User: The target is a DUF116 domain-containing protein from Bacteria.
Target sequence: MLFSSFKKDTKEGLQRTIIRLNNGLVLREGHRTKKILLLLPHCLQIDKCDIRITHNIYNCKRCGRCEIKDLINIADEYNLNLSIATGGTLARKIVMEVRPDAIVAVACERDLSSGIVDIYPMPVIGIPNERPYGPCFNTQVDLKRVNEAILSLCKDVI
Starting nanobody: QVQLVESGGGSVQAGGSLRLSCAASGSISSIIAMGWYRQAPGKQRELVAAIYDDGRLKYADFVKGRFTISRDNAKNTVYLQMNSLKPEDTAVYYCKAAIEGDDVYYLIKRYWGQGTQVTVSS

Backbone model:
Amino acid sequence: MLFSSFKKDTKEGLQRTIIRLNNGLVLREGHRTKKILLLLPHCLQIDKCDIRITHNIYNCKRCGRCEIKDLINIADEYNLNLSIATGGTLARKIVMEVRPDAIVAVACERDLSSGIVDIYPMPVIGIPNERPYGPCFNTQVDLKRVNEAILSLCKDVI
Amino acid sequence: QVQLVESGGGSVQAGGSLRLSCAASGSISSIIAMGWYRQAPGKQRELVAAIYDDGRLKYADFVKGRFTISRDNAKNTVYLQMNSLKPEDTAVYYCKAAIEGDDVYYLIKRYWGQGTQVTVSS
């Protein structure tokens, strides 16, 4: 067994724990949030799509080959601010420009755990993406978890 | 899974008191909040009172001062002490619990009891 593989699995487990504990704290606050930012990674866009959505996600033609269509529909339904970030520096810039009351962020465990610390005390609910083809490539997200995160920021837990 | 069982409902004259209980049982991981809703015939279900795991209390404006919510953590049970009851308090009272999810797909699971009737006569 490779040492780097063992260390990577342990680190990801810790990152997931940080995300879970953070989400629990945000959920217990019981906000009524007016301005929510849904922050997405570029890797949710299927690699075969050549439409450039980084600066304007609404360039998407909503063909349905990836989940970007569904996430745009969710953002429209809840009147959310919606952006794609290609890295931590750009994510921070987007947050500073939008100035949301809370964030729902989709990313890998590493980026979520780092981002939560970096933008504290801004409320963030982190949703780890699914990586069936490896990191940063044709990733996916559980849309039910995205909906639940948004609702938790709009309504009291009870 | 998780079951909520209410008890303590019944009939009482205006000005009287009742104490409702709601016991949670089953696979309970972490209760974030418990509370009471009520629904009168022809009306929407409305929050009455809630108690959170950090000790915060929440009361609807219409019941503040007359009702007191409390809990017994050892029994996973929440209580609603209802004093100075009025005929307009007549409704089915439902227990609700918010329980922290333990998997990737659900952040919070919400459960309802079957309801207990409270009738307040003039």
All structures and outcomes here are computational predictions, and only experiments could confirm them. If we make Asp53Tyr, do we lose predicted affinity?

Model: No, predicted affinity is about the same, so the starting design remains the running best. Counting straight along the chain, Asp53 sits in CDR2, where it pairs its negative charge with the target's Arg28. Tyr53 still lies against Arg28 and hydrogen-bonds to its backbone. Those contacts may make up for the lost charge pair.

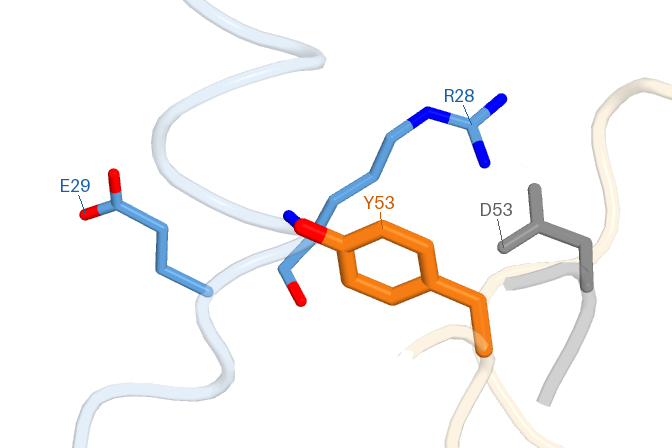
Asp53Tyr beside target residues Arg28 and Glu29, with the old side chain gray, the new one orange and the target blue. Each close-up shows one of several predicted models, with close polar atoms joined by dashes; only those that persist from model to model count as bonds in the text.

User: Is Ser30Ala/Lys58Thr/Asp102Ala likely to strengthen binding?

Model: No, it is predicted to weaken it, and the starting design stays the running best. In CDR1, Ser30 hydrogen-bonds to the target's Arg28. In CDR2, Lys58 forms a salt bridge with the target's Asp156. Asp102, in CDR3, only comes near Arg20. The mutant's model is too uncertain to show what replaces these contacts. Losing the Lys58 charge pair may matter, since threonine is uncharged, but the three substitutions aren't separated.

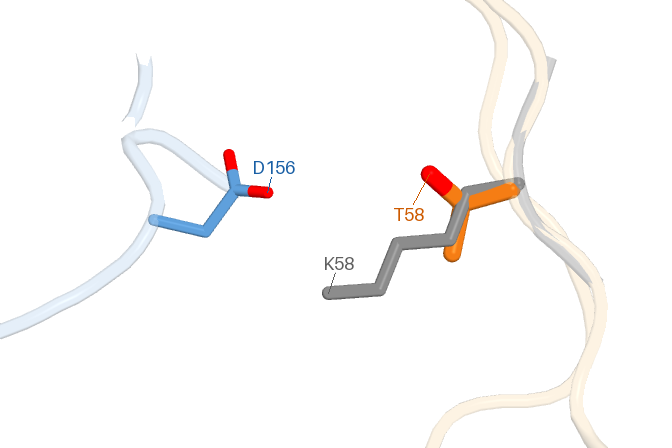
Lys58Thr near the target's Asp156, with the mutant laid onto the earlier pose.

User: If we swap in the Asp53Thr/Tyr105Ser/Tyr106Asp variant, does the model hold onto the target any differently?

Model: Yes, it is predicted to hold on better, and all three substitutions carry forward into the running best. Thr53 only grazes Arg28, giving up aspartate's salt bridge. In CDR3, Tyr105 lay against the target's Arg145; Ser105 instead hydrogen-bonds to Arg16, and its own backbone bonds to Arg145. Tyr106 touched Glu148, while Asp106 has no steady target contact. Nearby, Glu100 now reaches Gly24. The contacts don't show which substitution brings the gain.

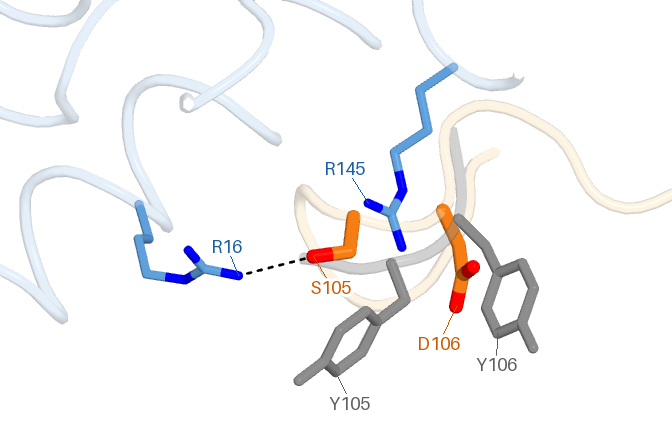
Tyr105Ser and Tyr106Asp near target residues Arg16 and Arg145, with the old binder laid onto the new pose.

User: Would Tyr52His strengthen how the binder is predicted to grip the target?

Model: Yes, the grip is predicted to strengthen, and His52 joins the running best. Tyr52, in CDR2, hydrogen-bonds to the target's Asp156. His52 turns to another patch, hydrogen-bonding to the backbone of Leu27 and lying against Arg28, which Thr53 now touches too. This substitution is tested alone, so the gain belongs to it, but the contacts don't settle why the new arrangement is favored.

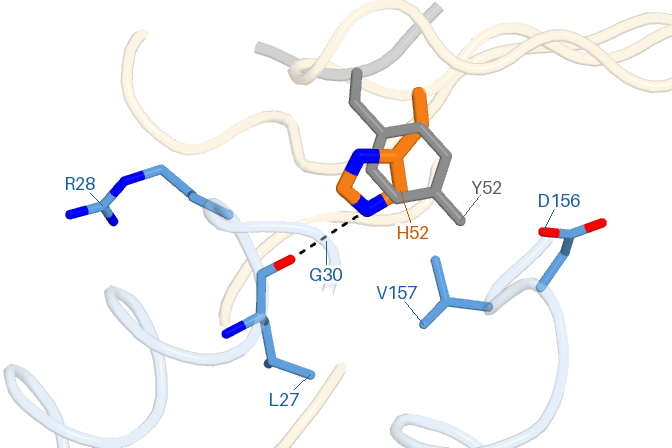
Tyr52His among target residues Leu27, Arg28, Gly30, Asp156 and Val157.

User: If we make Asp102Ser/Ile108Leu/Arg110Tyr, do we lose predicted affinity?

Model: No, predicted affinity is roughly kept, and the running best is unchanged. All three sit in CDR3. Leu108 keeps isoleucine's contacts with the target's Leu27 and Val157. Tyr110 loses arginine's salt bridge with Glu148 but keeps the hydrogen bond to Val157's backbone. Ser102 gains a bond from its own backbone to Arg20. Leucine and isoleucine are similar in size and greasiness, which may be why that exchange is tolerated.

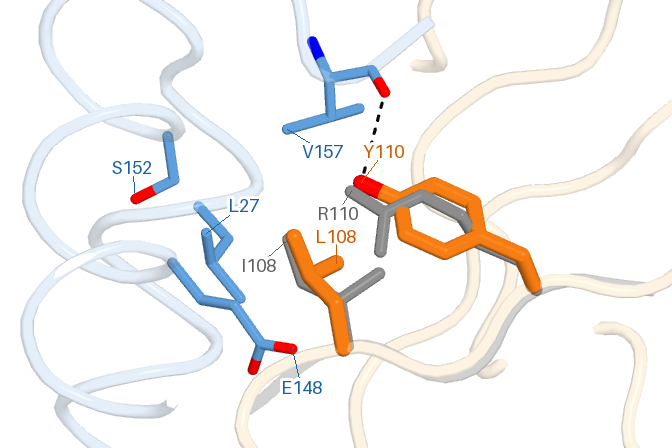
Ile108Leu and Arg110Tyr near target residues Leu27, Glu148, Ser152 and Val157.

User: Is Ser105Tyr likely to strengthen binding?

Model: No, it is predicted to be about neutral, and Ser105 stays in the running best. Tyr105 keeps the hydrogen bond to the target's Arg16, adds one to Glu109 and lies against Pro128 and Arg145. Meanwhile, the binder's Asp103 loses its salt bridge with Arg16, and Val104 loses its contact with Arg20. Gains and losses may cancel. The result also suggests that removing tyrosine here was not, by itself, what improved the earlier triple mutant.

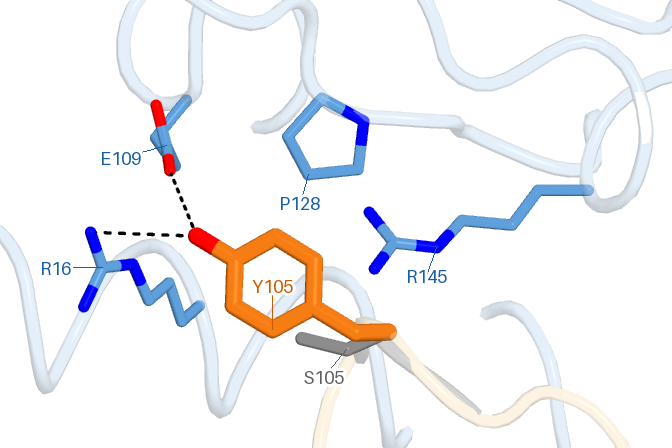
Ser105Tyr near target residues Arg16, Glu109, Pro128 and Arg145.

User: If we swap in the Gly101Pro/Val104Ile variant, does the model hold onto the target any differently?

Model: Yes, it is predicted to lose hold badly, and the running best stands. Gly101 lies near the target's Arg20 in CDR3. Val104 nestles among Arg16, Ile19, Arg20 and Pro128. No reliable pose emerges for the mutant, so its new contacts can't be read. Proline is far more rigid than glycine and may keep the loop from its binding shape, though the extra bulk of Ile104 could also contribute.

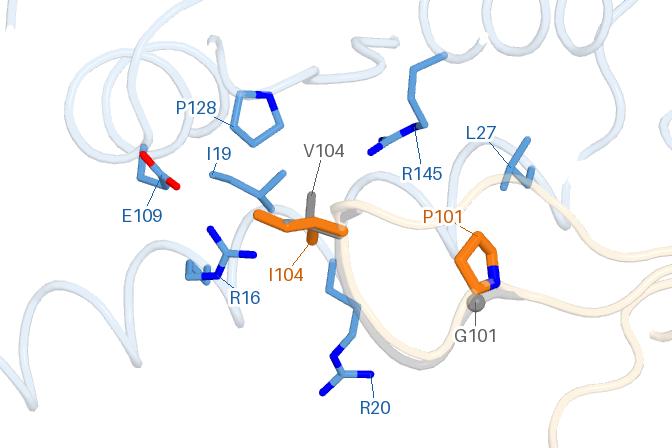
Gly101Pro and Val104Ile near target residues including Arg16, Ile19, Arg20 and Pro128.

User: Would His52Phe strengthen how the binder is predicted to grip the target?

Model: No, the predicted grip stays roughly where it was, and the running best keeps His52. Phe52 gives up the hydrogen bond to Leu27's backbone and the contact with Arg28, resting against the target's Asp156 and Ile158 instead. Its greasy ring may compensate through those contacts. The hydrogen bond made by His52 therefore doesn't look essential.

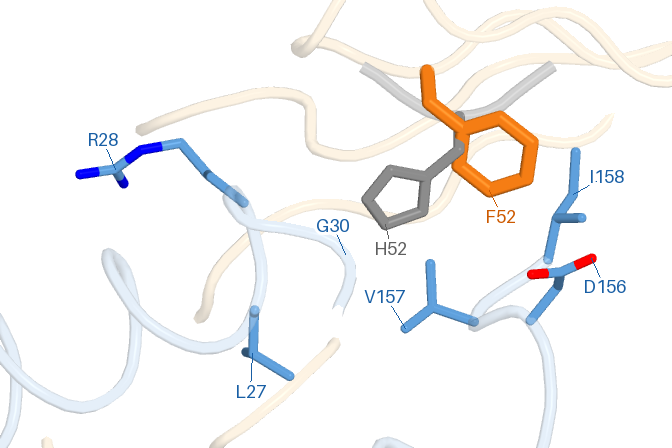
His52Phe among target residues Leu27, Arg28, Gly30, Asp156, Val157 and Ile158.

User: If we make Thr53Tyr/Asp103Ser, do we lose predicted affinity?

Model: Yes, predicted affinity falls, and the running best is unchanged. Tyr53 still touches the target's Arg28, as Thr53 does. In CDR3, Asp103 has a salt bridge with Arg16, whereas Ser103 merely comes near Arg20. Losing that charge pair is a plausible cause, but the two substitutions aren't tested separately.

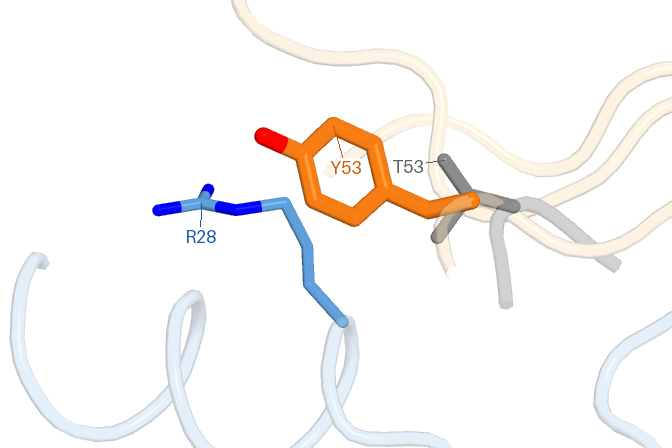
Thr53Tyr beside the target's Arg28.

User: Is Asp103Asn/Ser105Leu/Leu107Asn likely to strengthen binding?

Model: No, it is predicted to weaken it severely, and the running best stays. Asp103 pairs with the target's Arg16, and Ser105 bonds to Arg16 and Arg145. Leu107 fills a largely greasy pocket formed by Asn23, Leu27, Ile125, Glu148 and Ala149. The mutant's pose is unreliable. Polar Asn107 probably suits that pocket poorly, but the loss can't be assigned to one substitution.

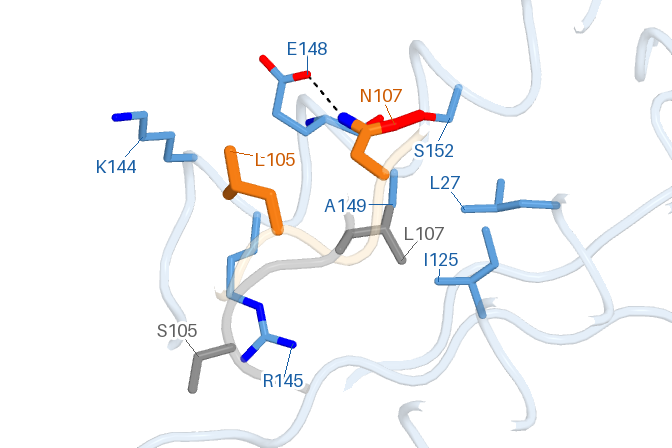
Ser105Leu and Leu107Asn near target residues including Leu27, Ile125, Arg145, Glu148 and Ala149.

User: If we swap in the Asp102Ile/Asp103Thr/Ile108Phe variant, does the model hold onto the target any differently?

Model: Yes, it is predicted to lose hold badly, so nothing carries forward. Asp102 lies near the target's Arg20, Asp103 pairs with Arg16, and Ile108 rests on Leu27 and Val157. The mutant gives no trustworthy pose. Removing two negative charges beside arginines may hurt, and Phe108 is bulkier than isoleucine; the trial can't apportion the blame.

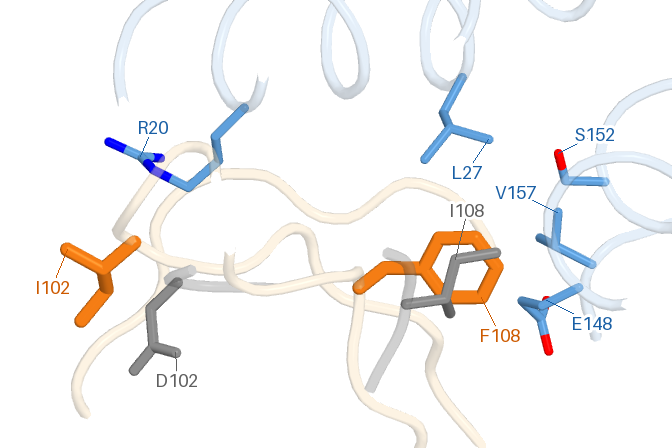
Asp102Ile and Ile108Phe near target residues Arg20, Leu27, Glu148, Ser152 and Val157, laid onto the earlier pose.

User: Would Asp54Tyr/Arg56Tyr/Gly101Glu strengthen how the binder is predicted to grip the target?

Model: No, the grip is predicted to weaken greatly, and the running best stands. In CDR2, Asp54 skirts the target's Arg28, Glu29 and Gly30, while Arg56 touches Gly30 and forms a salt bridge with Asp156. Gly101, in CDR3, sits near Arg20. The new contacts can't be read with confidence. Tyr56 cannot replace arginine's positive charge, one possible reason among several.

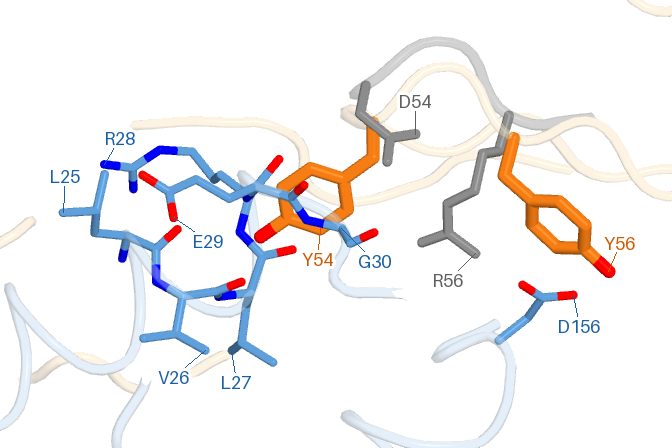
Asp54Tyr and Arg56Tyr near target residues including Arg28, Glu29, Gly30 and Asp156, laid onto the earlier pose.

User: If we make Gly35Lys/Leu107Trp/Arg110Ser, do we lose predicted affinity?

Model: Yes, predicted affinity falls sharply, and the running best is kept. Gly35, in CDR1, lies close to the target's Ile158. Leu107 occupies its greasy pocket, and Arg110 pairs with Glu148 while bonding to Val157's backbone. No dependable pose shows what the mutant does instead. Lys35 and Trp107 both add considerable bulk at close quarters, a likely problem that this trial cannot pin on either.

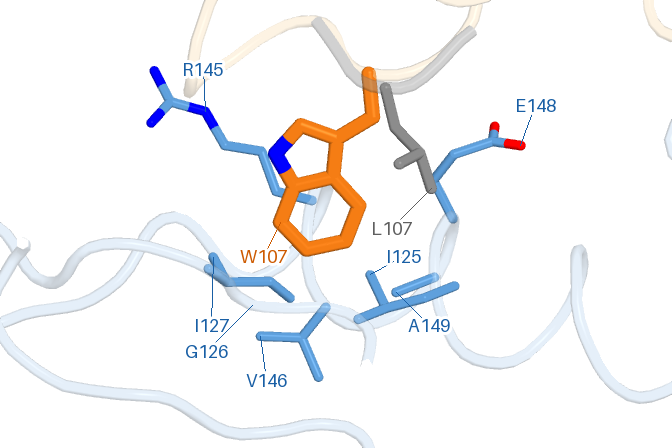
Leu107Trp near target residues including Ile125, Arg145, Glu148 and Ala149, laid onto the earlier pose.

User: Is Gly35Ile likely to strengthen binding?

Model: No, it is predicted to weaken it severely, and Gly35 stays in the running best. This time the substitution stands alone, so the loss is its own. Glycine has no side chain, and there is probably no room for isoleucine beside the target's Ile158, although the mutant's uncertain pose can't confirm that.

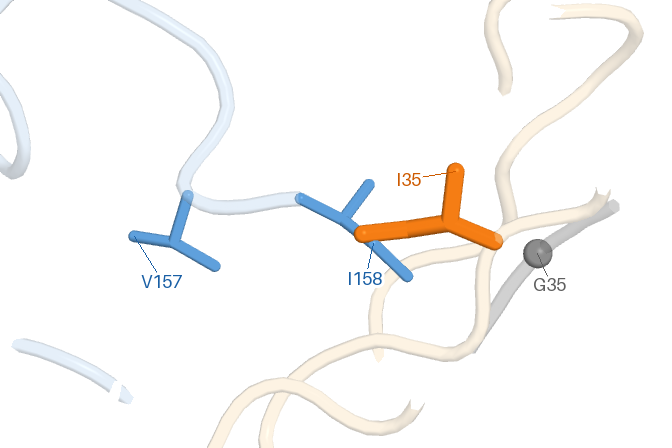
Gly35Ile near target residues Val157 and Ile158, laid onto the earlier pose.

User: If we swap in the Ser29Arg/Ser105Asp variant, does the model hold onto the target any differently?

Model: Yes, it is predicted to hold on better, and both substitutions enter the running best. Asp105 forms salt bridges with the target's Arg16 and Arg145, where Ser105 had only hydrogen bonds; its backbone bond to Arg145 remains. A negative charge between two arginines plausibly helps. Arg29, in CDR1, makes no steady target contact, as with Ser29, but its share of the gain is untested.

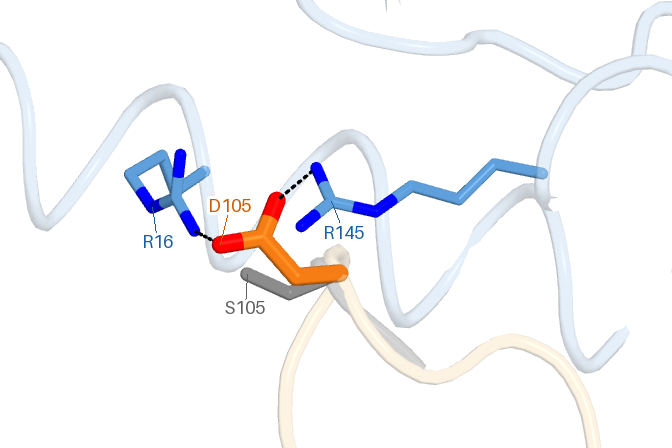
Ser105Asp between target residues Arg16 and Arg145.

User: Would Ile32Asn/Glu100Ile/Asp102Ser strengthen how the binder is predicted to grip the target?

Model: No, the grip is predicted to weaken, and the running best is unchanged. Ile32, in CDR1, rests on the target's Leu27 and Val157; Asn32 only skims them. In CDR3, Ile100 touches Gly24, Leu27 and Arg28 but loses glutamate's salt bridge with Arg28. His52 and Thr53 also lose their Arg28 contacts. The missing charge pair may contribute, but the effects aren't isolated.

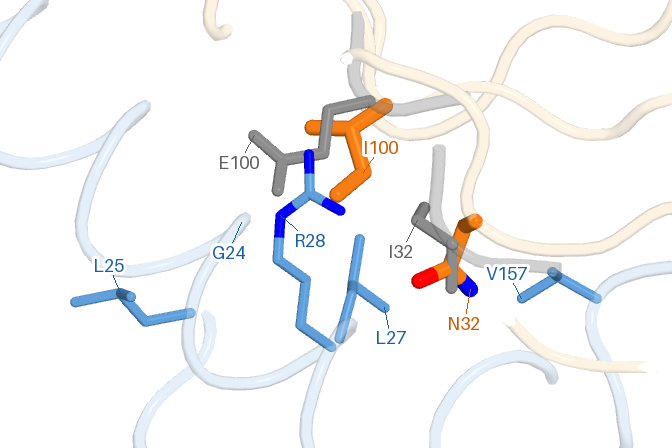
Ile32Asn and Glu100Ile near target residues Gly24, Leu25, Leu27, Arg28 and Val157.

User: Which design is best overall, and how does it compare with the start?

Model: The best is the running best carrying Ser29Arg, Tyr52His, Asp53Thr, Tyr105Asp and Tyr106Asp. It is predicted to bind far better than the start, with moderate confidence in its modelled interface.
Final design: QVQLVESGGGSVQAGGSLRLSCAASGSIRSIIAMGWYRQAPGKQRELVAAIHTDGRLKYADFVKGRFTISRDNAKNTVYLQMNSLKPEDTAVYYCKAAIEGDDVDDLIKRYWGQGTQVTVSS

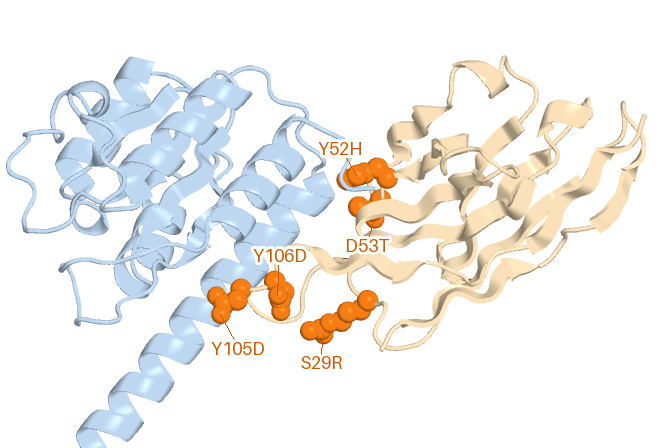
The whole final complex, with the target pale blue, the binder pale orange and the side chains changed from the start as orange spheres.

User: What does this target want from a binder?

Model: The predictions favor a greasy center ringed by matched charges. Leu107 sits at the heart of it, and both trials replacing it, with asparagine or tryptophan, fare far worse, though always alongside other changes. Around it, Val104 and Ile32 supply smaller greasy contacts. Position 108 seems to accept isoleucine or leucine, while phenylalanine appears only in a failing combination.

The target's arginines call for acids: Asp103 and Asp105 for Arg16, Asp105 also for Arg145, and Glu100 for Arg28. On the other side, Lys58 and Arg56 suit the target's Asp156. Not every charge is vital, since Arg110 can become tyrosine within a neutral combination.

At position 52, histidine is predicted to beat tyrosine, and phenylalanine matches histidine. Position 53 is less clear: tyrosine equals aspartate in the starting design, and threonine arrives within a winning group.

The clearest thing to avoid is a side chain at Gly35, where isoleucine alone is predicted to be very damaging. It also looks wise to leave Gly101 alone, to keep polar groups out of the Leu107 pocket, and to preserve the acids facing arginines, though those cautions rest on combined substitutions.